Side-chain swaps in a minibinder against a STAS/SEC14 domain-containing protein

The site considered here, on a STAS/SEC14 domain-containing protein from Xanthomonadaceae, poses a problem of mixed chemistry. Its largely helical surface places leucines and isoleucines among charged and polar groups, so a partner must cover hydrocarbon while accommodating neighbours that are well solvated in water. The binder is a helical miniprotein of 75 residues. All structures and effects on binding described here are computed predictions, and none is a laboratory measurement.

The target sequence, which may be one domain of the protein, is: MSMSRVVDGPGFRIRYDGQPGYLRAHVYDGTDSLQVSMAMWRMLGEECRAVGANRLLVLEELDSTVDLADVAQVIDSMVDAGFRTVRIAFVELLDDIQGSEHGEILCLERGIIIRTFSDEDAARRWLMYGD

The starting binder sequence is: SEEEKRLEALAEALNEIMKELAYDYRDVKLEMDEVPKGSEEFLRLKQKAADIGKESVKNFKKFVAAKARLKELRQ

Folding the sequences together gives this model.
């Protein structure tokens, strides 16, 4: 991976760290919403393409969660951002089980390989060695 | 309106069903972590997770339809 740097989004920040075999993205300092989630996944997709990553670990540390009725739009943005070709381990520190697992289920239906975790080490192991 | 009240109740019921399915899904995935990959038990659990996912998607489609109808009624 090519870099360790911080990039500002609209209402959040992302710290990218290149790791052997995957890109690590720590998303923090913000409050989640439909618009924030869509912007986040767009930026993540652009970075994966820029550094050639096909494995992404996302550590999300944002306040609040996206309304369930809006989750489909978030996933549409993930498809548009190219995430059918990137394996994702998603760590959400709020531990919103309903939102995380529902999002995972809908993503898998659309061909996005993703799994949610509450522990980063478990996420990294699954991302690199799981299934 | 009566239709509006009925749709709100339906959306809430569907949300509760999806919540239970999400917890069930998490539990199955955690159980899968404890068995050998590629074993018959792993494959059975993987199918169980897929079945929970299909049921969740079915309820989500009904949920979205109910919310869309509510939006039309409130215009």
């Amino acid at each position: 991976m090519s870099m360790s740097r911080v990039v500002d989004g609209p209402g959040f920040r992302i710290r990218y760290d290149g790791q052997p075999g995957y890109l690590r993205a720590h998303v923090y300092d913000g409050t989640d919403s439909l618009q924030v989630s869509m912007a986040m996944w767009r930026m993540l997709g652009e970075e994966c393409r820029a550094v050639g990553a096909n494995r992404l670990l996302v550590l999300e540390e944002l306040d609040s969660t996206v309304d369930l009725a809006d989750v489909a739009q978030v996933i549409d943005s993930m498809v548009d951002a190219g995430f059918r070709t990137v394996r994702i381990a998603f760590v959400e520190l709020l531990d919103d089980i309903q939102g995380s697992e529902h999002g995972e289920i809908l993503c898998l239906e659309r061909g996005i390989i993703i799994r949610t975790f509450s522990d980063e080490d478990a996420a990294r192991r699954w991302l690199m060695y799981g299934d | 309106s009566e239709e509006e009240k009925r749709l709100e109740a339906l959306a809430e019921a569907l949300n509760e069903i999806m919540k239970e399915l999400a917890y069930d899904y998490r539990d199955v995935k955690l159980e899968m972590d404890e068995v050998p990959k590629g074993s018959e038990e792993f494959l059975r659990l993987k199918q169980k997770a897929a079945d929970i996912g299909k049921e969740s998607v079915k309820n989500f489609k009904k949920f979205v339809a109910a919310k869309a109808r509510l939006k039309e009624l409130r215009q």

In the starting model, binder helix 1 runs past target I97, Q98, E101, E104 and I105 toward R115, which lies on a strand. Binder helix 2 meets target L68, A69 and A72 and the stretch from H102 to E109. Each design is made from, and compared with, the parent sequence, meaning the best-ranked binder up to that point. Swaps always refer to binder residues.

The first design carries D33E, lengthening a helix 1 aspartate that forms a salt bridge with target R115. It seems from the prediction that this variant binds less strongly than the parent sequence, which is retained. E33 still pairs with R115, but contacts around target H102 change hands: binder S56 and F60 lose theirs, while A22 and the backbone of M18 gain them. Preserving the salt bridge with an extra methylene may require the binder to shift slightly.

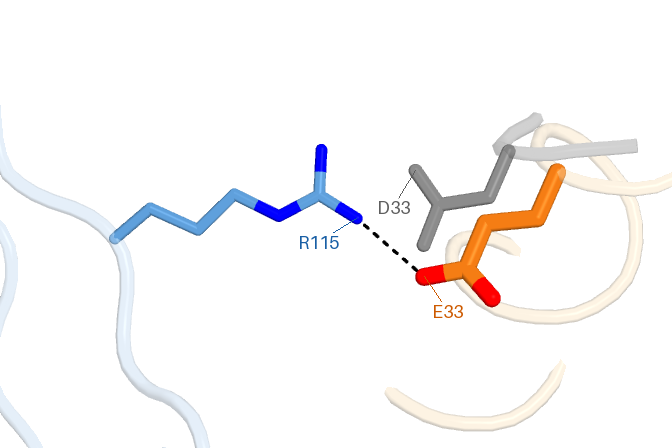
D33E is shown beside target R115, with the old side chain in gray, the new one in orange and target residues in blue, as in all close-ups. In every panel, a dashed line is a polar contact in that particular model; a bond that most other predictions lack is treated as absent in the text.

F63E puts a carboxylate in place of a helix 2 phenylalanine that rests against target L68 and A69. Predicted binding worsens sharply, and the swap is dropped. The binder can no longer be placed reliably on the target, so new contacts cannot be assigned. A charged group is probably a poor cover for this nonpolar patch, where it would shed water without finding a partner.

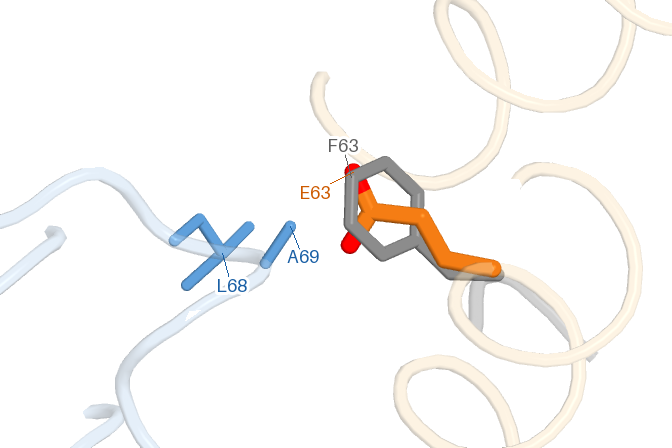
F63E is shown with target L68 and A69, the variant overlaid on the parent pose.

A22N enlarges a helix 1 alanine whose methyl group lies against target Q98. The variant is computed to be a much weaker binder than the parent sequence, so alanine stays. No dependable binding geometry emerges. A plausible reading is that the helix approaches the target too closely here to admit a larger, polar amide.

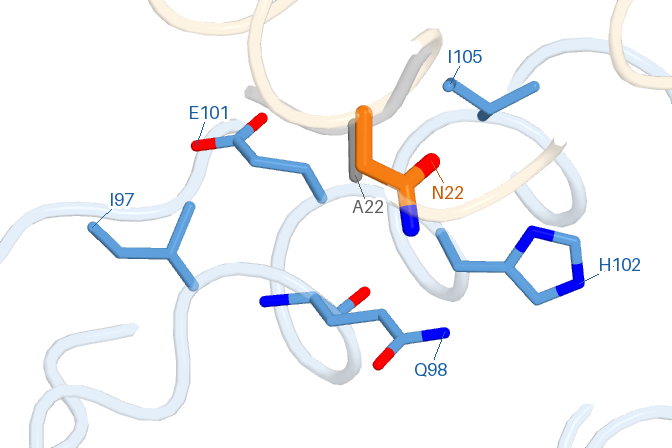
A22N is superimposed on the parent pose among target I97, Q98, E101, H102 and I105.

R26K/K29D alters two basic residues on helix 1. Binder R26 lies along target I97 and forms a salt bridge with E101, while binder K29 touches target R115 despite their like charges. In the model, this variant appears to bind far less strongly than the parent sequence, and neither swap is kept. Its position on the target is uncertain. Lysine lacks the broad guanidinium group of arginine, and aspartate brings negative charge toward target E101 and E104, but the two possible costs cannot be separated.

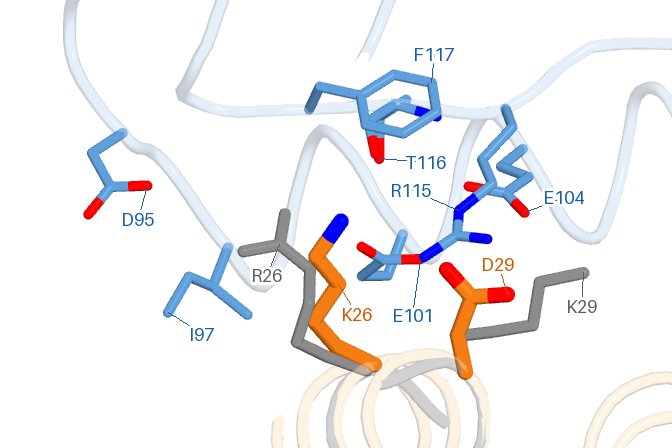
R26K/K29D is overlaid on the parent pose near target D95, I97, E101, E104 and R115.

Y25N replaces a helix 1 tyrosine that covers target E104 and I105. Modelled binding deteriorates greatly, and the parent sequence stands. The prediction settles on no trustworthy arrangement of the two chains. Asparagine is probably too short and too polar to replace the ring over the isoleucine.

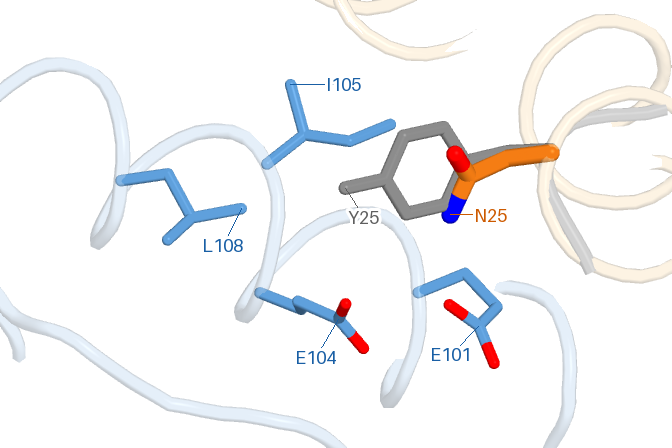
Y25N is placed on the parent pose with target E101, E104, I105 and L108.

F60Y adds a hydroxyl to a helix 2 ring seated among target A72, H102 and L106. This variant is predicted to be a stronger binder and becomes the parent sequence. Y60 keeps those contacts, also touches target L68, and comes within hydrogen-bonding reach of the target backbone at L68, A69 and A72. Elsewhere, binder R26 gains a salt bridge with target D95. The likely advantage is that the hydroxyl satisfies main-chain polar groups while the ring continues to cover nonpolar surface.

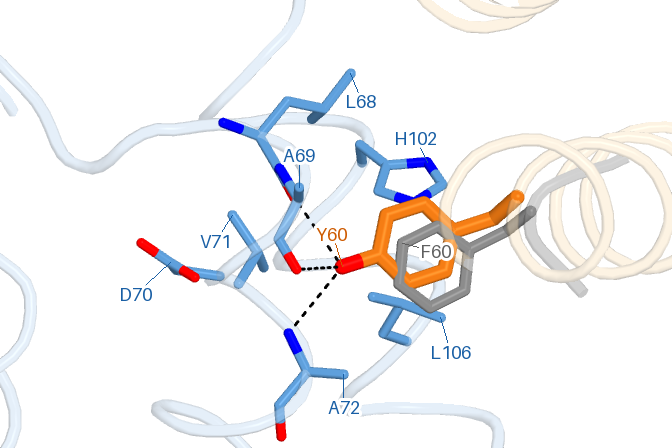
F60Y is shown with target L68, A69, D70, V71, A72, H102 and L106.

F42Y/V57Y changes two helix 2 residues: F42 only grazes target D131, and V57 sits against target E109. It seems that this variant binds much less strongly in the model than the parent sequence, and both swaps are discarded. Y42 forms a hydrogen bond with target D131, Y57 contacts target L106 instead of E109, and binder R26 loses a hydrogen bond to target S118. The bulk of Y57 may disturb the seating of the helix, although the contacts do not clearly explain so large a loss or assign it to either swap.

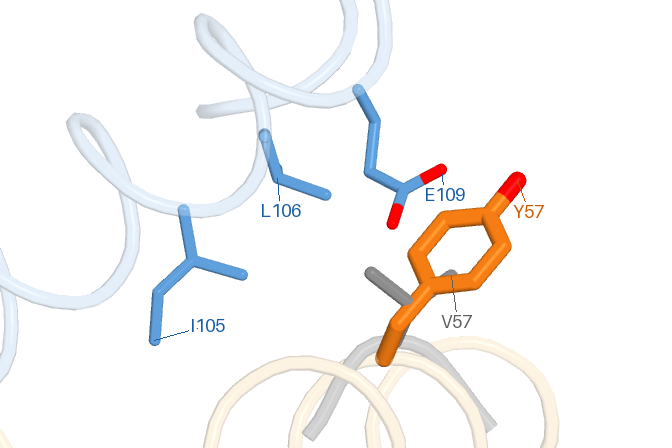
V57Y is shown with target I105, L106 and E109.

N15D/K19Y concerns two helix 1 neighbours of target Q98: N15 hydrogen-bonds to it, and K19 leans against it. Computed binding worsens, so the pair is not carried forward. Y19 still touches Q98, but D15 gives up the hydrogen bonding and merely brushes target L68. Binder A22 also leaves Q98 and R26 loses its links to target D95 and S118, while M18 gains contact with target H102. Aspartate lacks the amide donor of asparagine, which could account for the result, though the tyrosine may contribute.

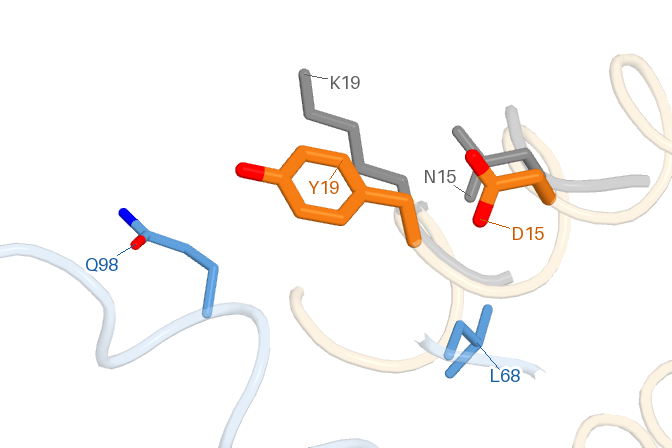
N15D/K19Y is shown with target L68 and Q98.

K29E reverses the charge of the helix 1 lysine that lies against target R115. The variant is expected to be a weaker binder than the parent sequence, and lysine remains. E29 still touches R115 but sits close to the like charges of target E101 and E104. Binder N15 and A22 lose their hold on target Q98, with A22 now meeting E101 and M18 meeting H102. Repulsion from the glutamates probably outweighs any attraction to the arginine, a reading that also fits the earlier design containing K29D.

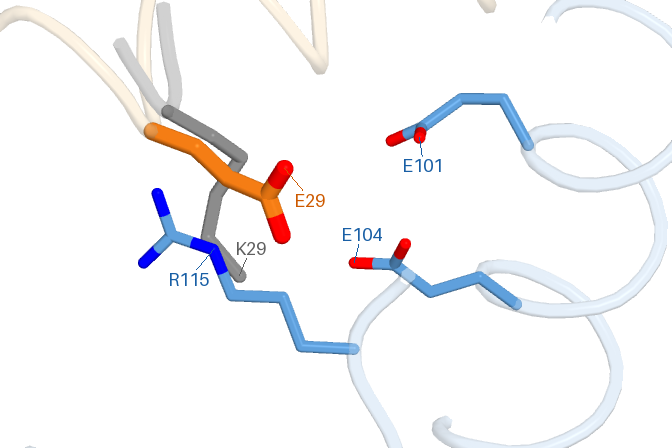
K29E is shown with target E101, E104 and R115.

M18L/K37A replaces a helix 1 methionine that contacts target L68 and a loop lysine that contacts target D131. Predicted binding improves, and both swaps join F60Y in the parent sequence. L18 settles against target H102, whereas A37 scarcely reaches D131. Binder K29 gains a salt bridge with target E101 and contact with E104, although R26 loses its hydrogen bond to target S118. Leucine, being less flexible than methionine, may seat helix 1 more favorably, but neither swap is tested alone.

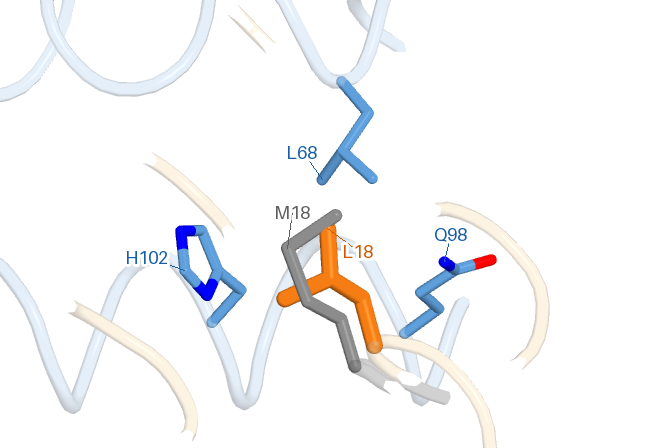
M18L is shown with target L68, Q98 and H102.

L18A/G53L trims the leucine that lies against target H102 and adds a side chain to a helix 2 glycine in glancing contact with target I105. The prediction suggests that this variant binds far less strongly than the parent sequence, which is unchanged. The binder adopts a different pose, with A18 against target E101 and L53 only skimming target H102, I105, L106 and E109. Lost packing at position 18, crowding at position 53, or both could explain the displacement.

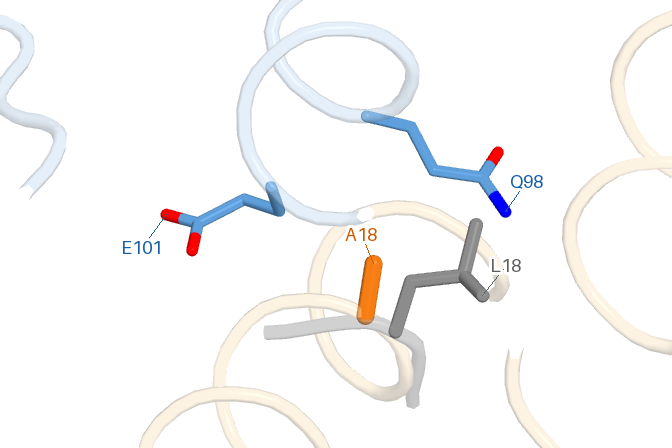
L18A is shown with target Q98 and E101, the parent binder overlaid on the variant's pose.

F63A reduces the helix 2 ring over target L68 and A69 to a methyl group. Modelled binding worsens markedly, so phenylalanine is kept. A63 makes no persistent target contact, binder Y60 loses its hydrogen bond to the backbone of target A69, and binder R26 loses its salt bridge with target D95. Since alanine adds no charge, this result suggests that the missing ring also accounts for part of the effect of F63E.

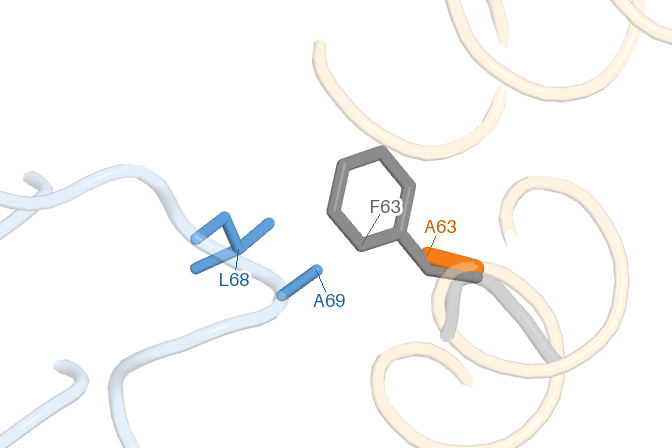
F63A is shown with target L68 and A69.

S56A removes the hydroxyl from a helix 2 serine that hydrogen-bonds to target H102. The variant is computed to be a stronger binder, and the swap enters the parent sequence. A56 nestles against target I105, while binder Y25 loses a contact with target E101. The serine's hydrogen bond may not have repaid the cost of taking a hydroxyl out of water, making a methyl group the better neighbour for isoleucine.

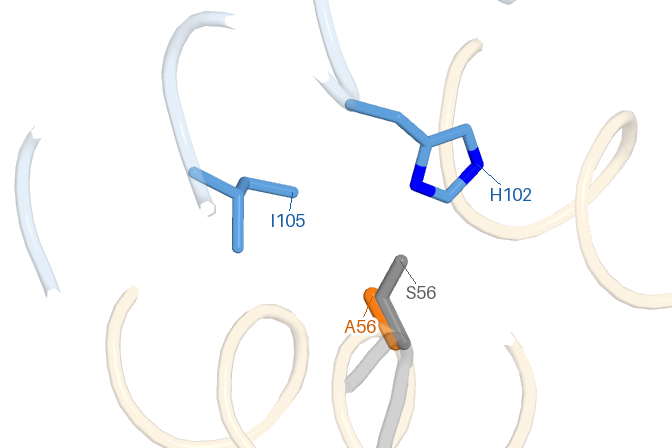
S56A is shown with target H102 and I105.

L18T exchanges a leucine that now touches target L68 and H102 and hydrogen-bonds to H102 through its backbone. This variant seems, by prediction, to bind much less strongly than the parent sequence and is set aside. T18 touches both residues but lacks the backbone bond. Binder N15 loses its backbone bond to target Q98, and A22 leaves target I97 and Q98. New contacts from binder A22 and Y60 to target H102, and a salt bridge from binder K61 to target E109, apparently do not compensate. As may also be true of alanine, threonine probably offers too little hydrocarbon to hold helix 1 in place.

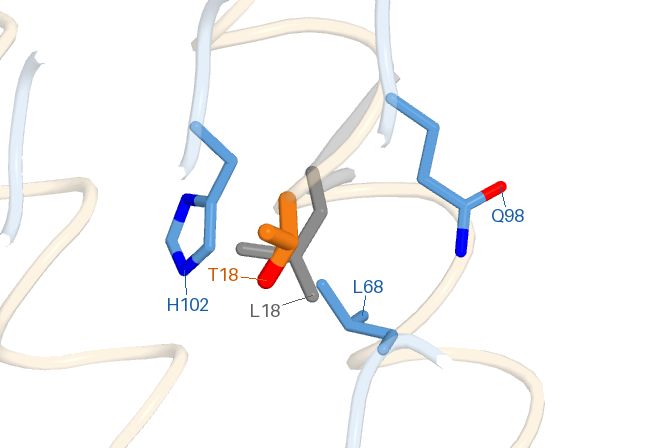
L18T is shown with target L68, Q98 and H102.

Y25M/F63I substitutes nonaromatic hydrophobic residues for the tyrosine over target E104 and I105 and the phenylalanine over target L68 and A69. Predicted binding worsens, and both rings are retained. M25 reaches I105 but not E104, and I63 finds no lasting contact. Binder K29 and K67 part from target E104 and A69, respectively, and N15 loses its backbone bond to target Q98. Hydrophobicity alone seems not to replace the reach of the rings, although each swap's share is unknown.

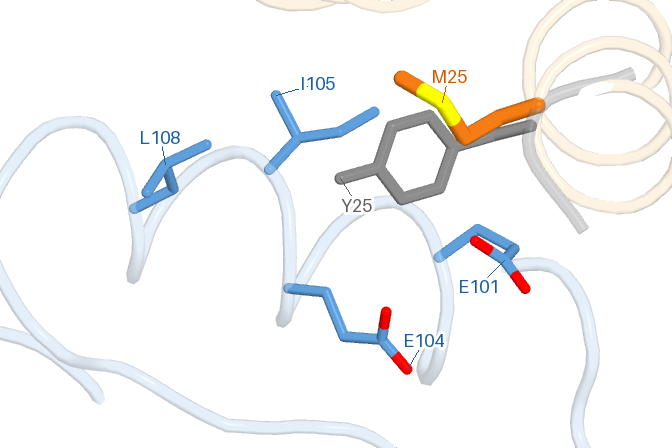
Y25M is shown with target E101, E104, I105 and L108.

K19S/Y23F shortens the helix 1 lysine beside target Q98 and removes the hydroxyl from the tyrosine against target I97. In predicted binding, the variant is about the same as the parent sequence, which stays in place. S19 still meets Q98, and F23 still meets I97. Neither the lysine's charge nor the tyrosine's hydroxyl appears essential, unless their effects offset each other.

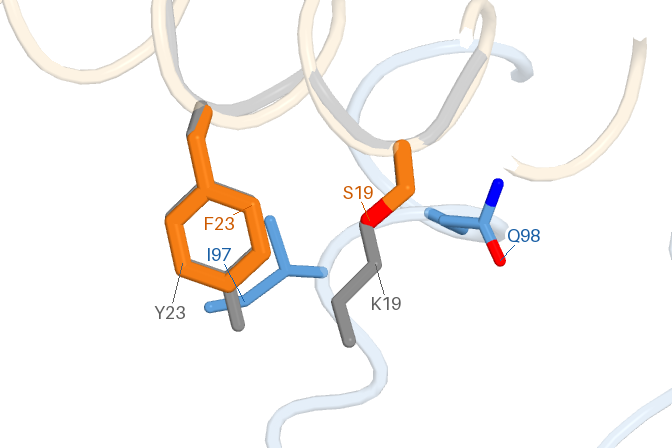
K19S/Y23F is shown with target I97 and Q98.

The best design overall is M18L/K37A/S56A/F60Y, which ranks far above the start in predicted binding and has a confidently modelled interface. Its sequence is: SEEEKRLEALAEALNEILKELAYDYRDVKLEMDEVPAGSEEFLRLKQKAADIGKEAVKNYKKFVAAKARLKELRQ

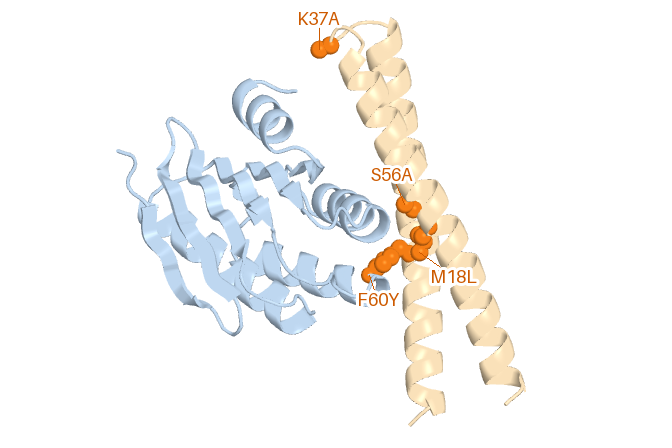
The whole final complex is shown with the target in pale blue, the binder in pale orange and the side chains that differ from the start as orange spheres.

The predictions favor a binder that covers this target's nonpolar patches with well-fitted side chains. On binder helix 2, Y60 supplies a ring against target L68, A72 and L106 and a hydroxyl for the nearby backbone, while F63 covers target L68 and A69. On helix 1, the preferred residues are leucine at position 18 against target L68 and H102, and tyrosine at position 25 over target E104 and I105. Small nonpolar side chains suit positions 22 and 56. Around this core, the favored designs keep the N15 amide for target Q98, R26 and K29 for the acidic target residues D95, E101 and E104, and the short D33 carboxylate for target R115. Binder positions 19 and 23 appear more tolerant.

The same predictions argue against shrinking binder positions 18, 25 or 63 or giving them nonaromatic polar side chains, and against an amide at 22, an acid at 29 or a longer acid at 33. Bulky residues at 53 and 57 and an acid at 15 also look unfavorable, although that evidence comes only from paired swaps.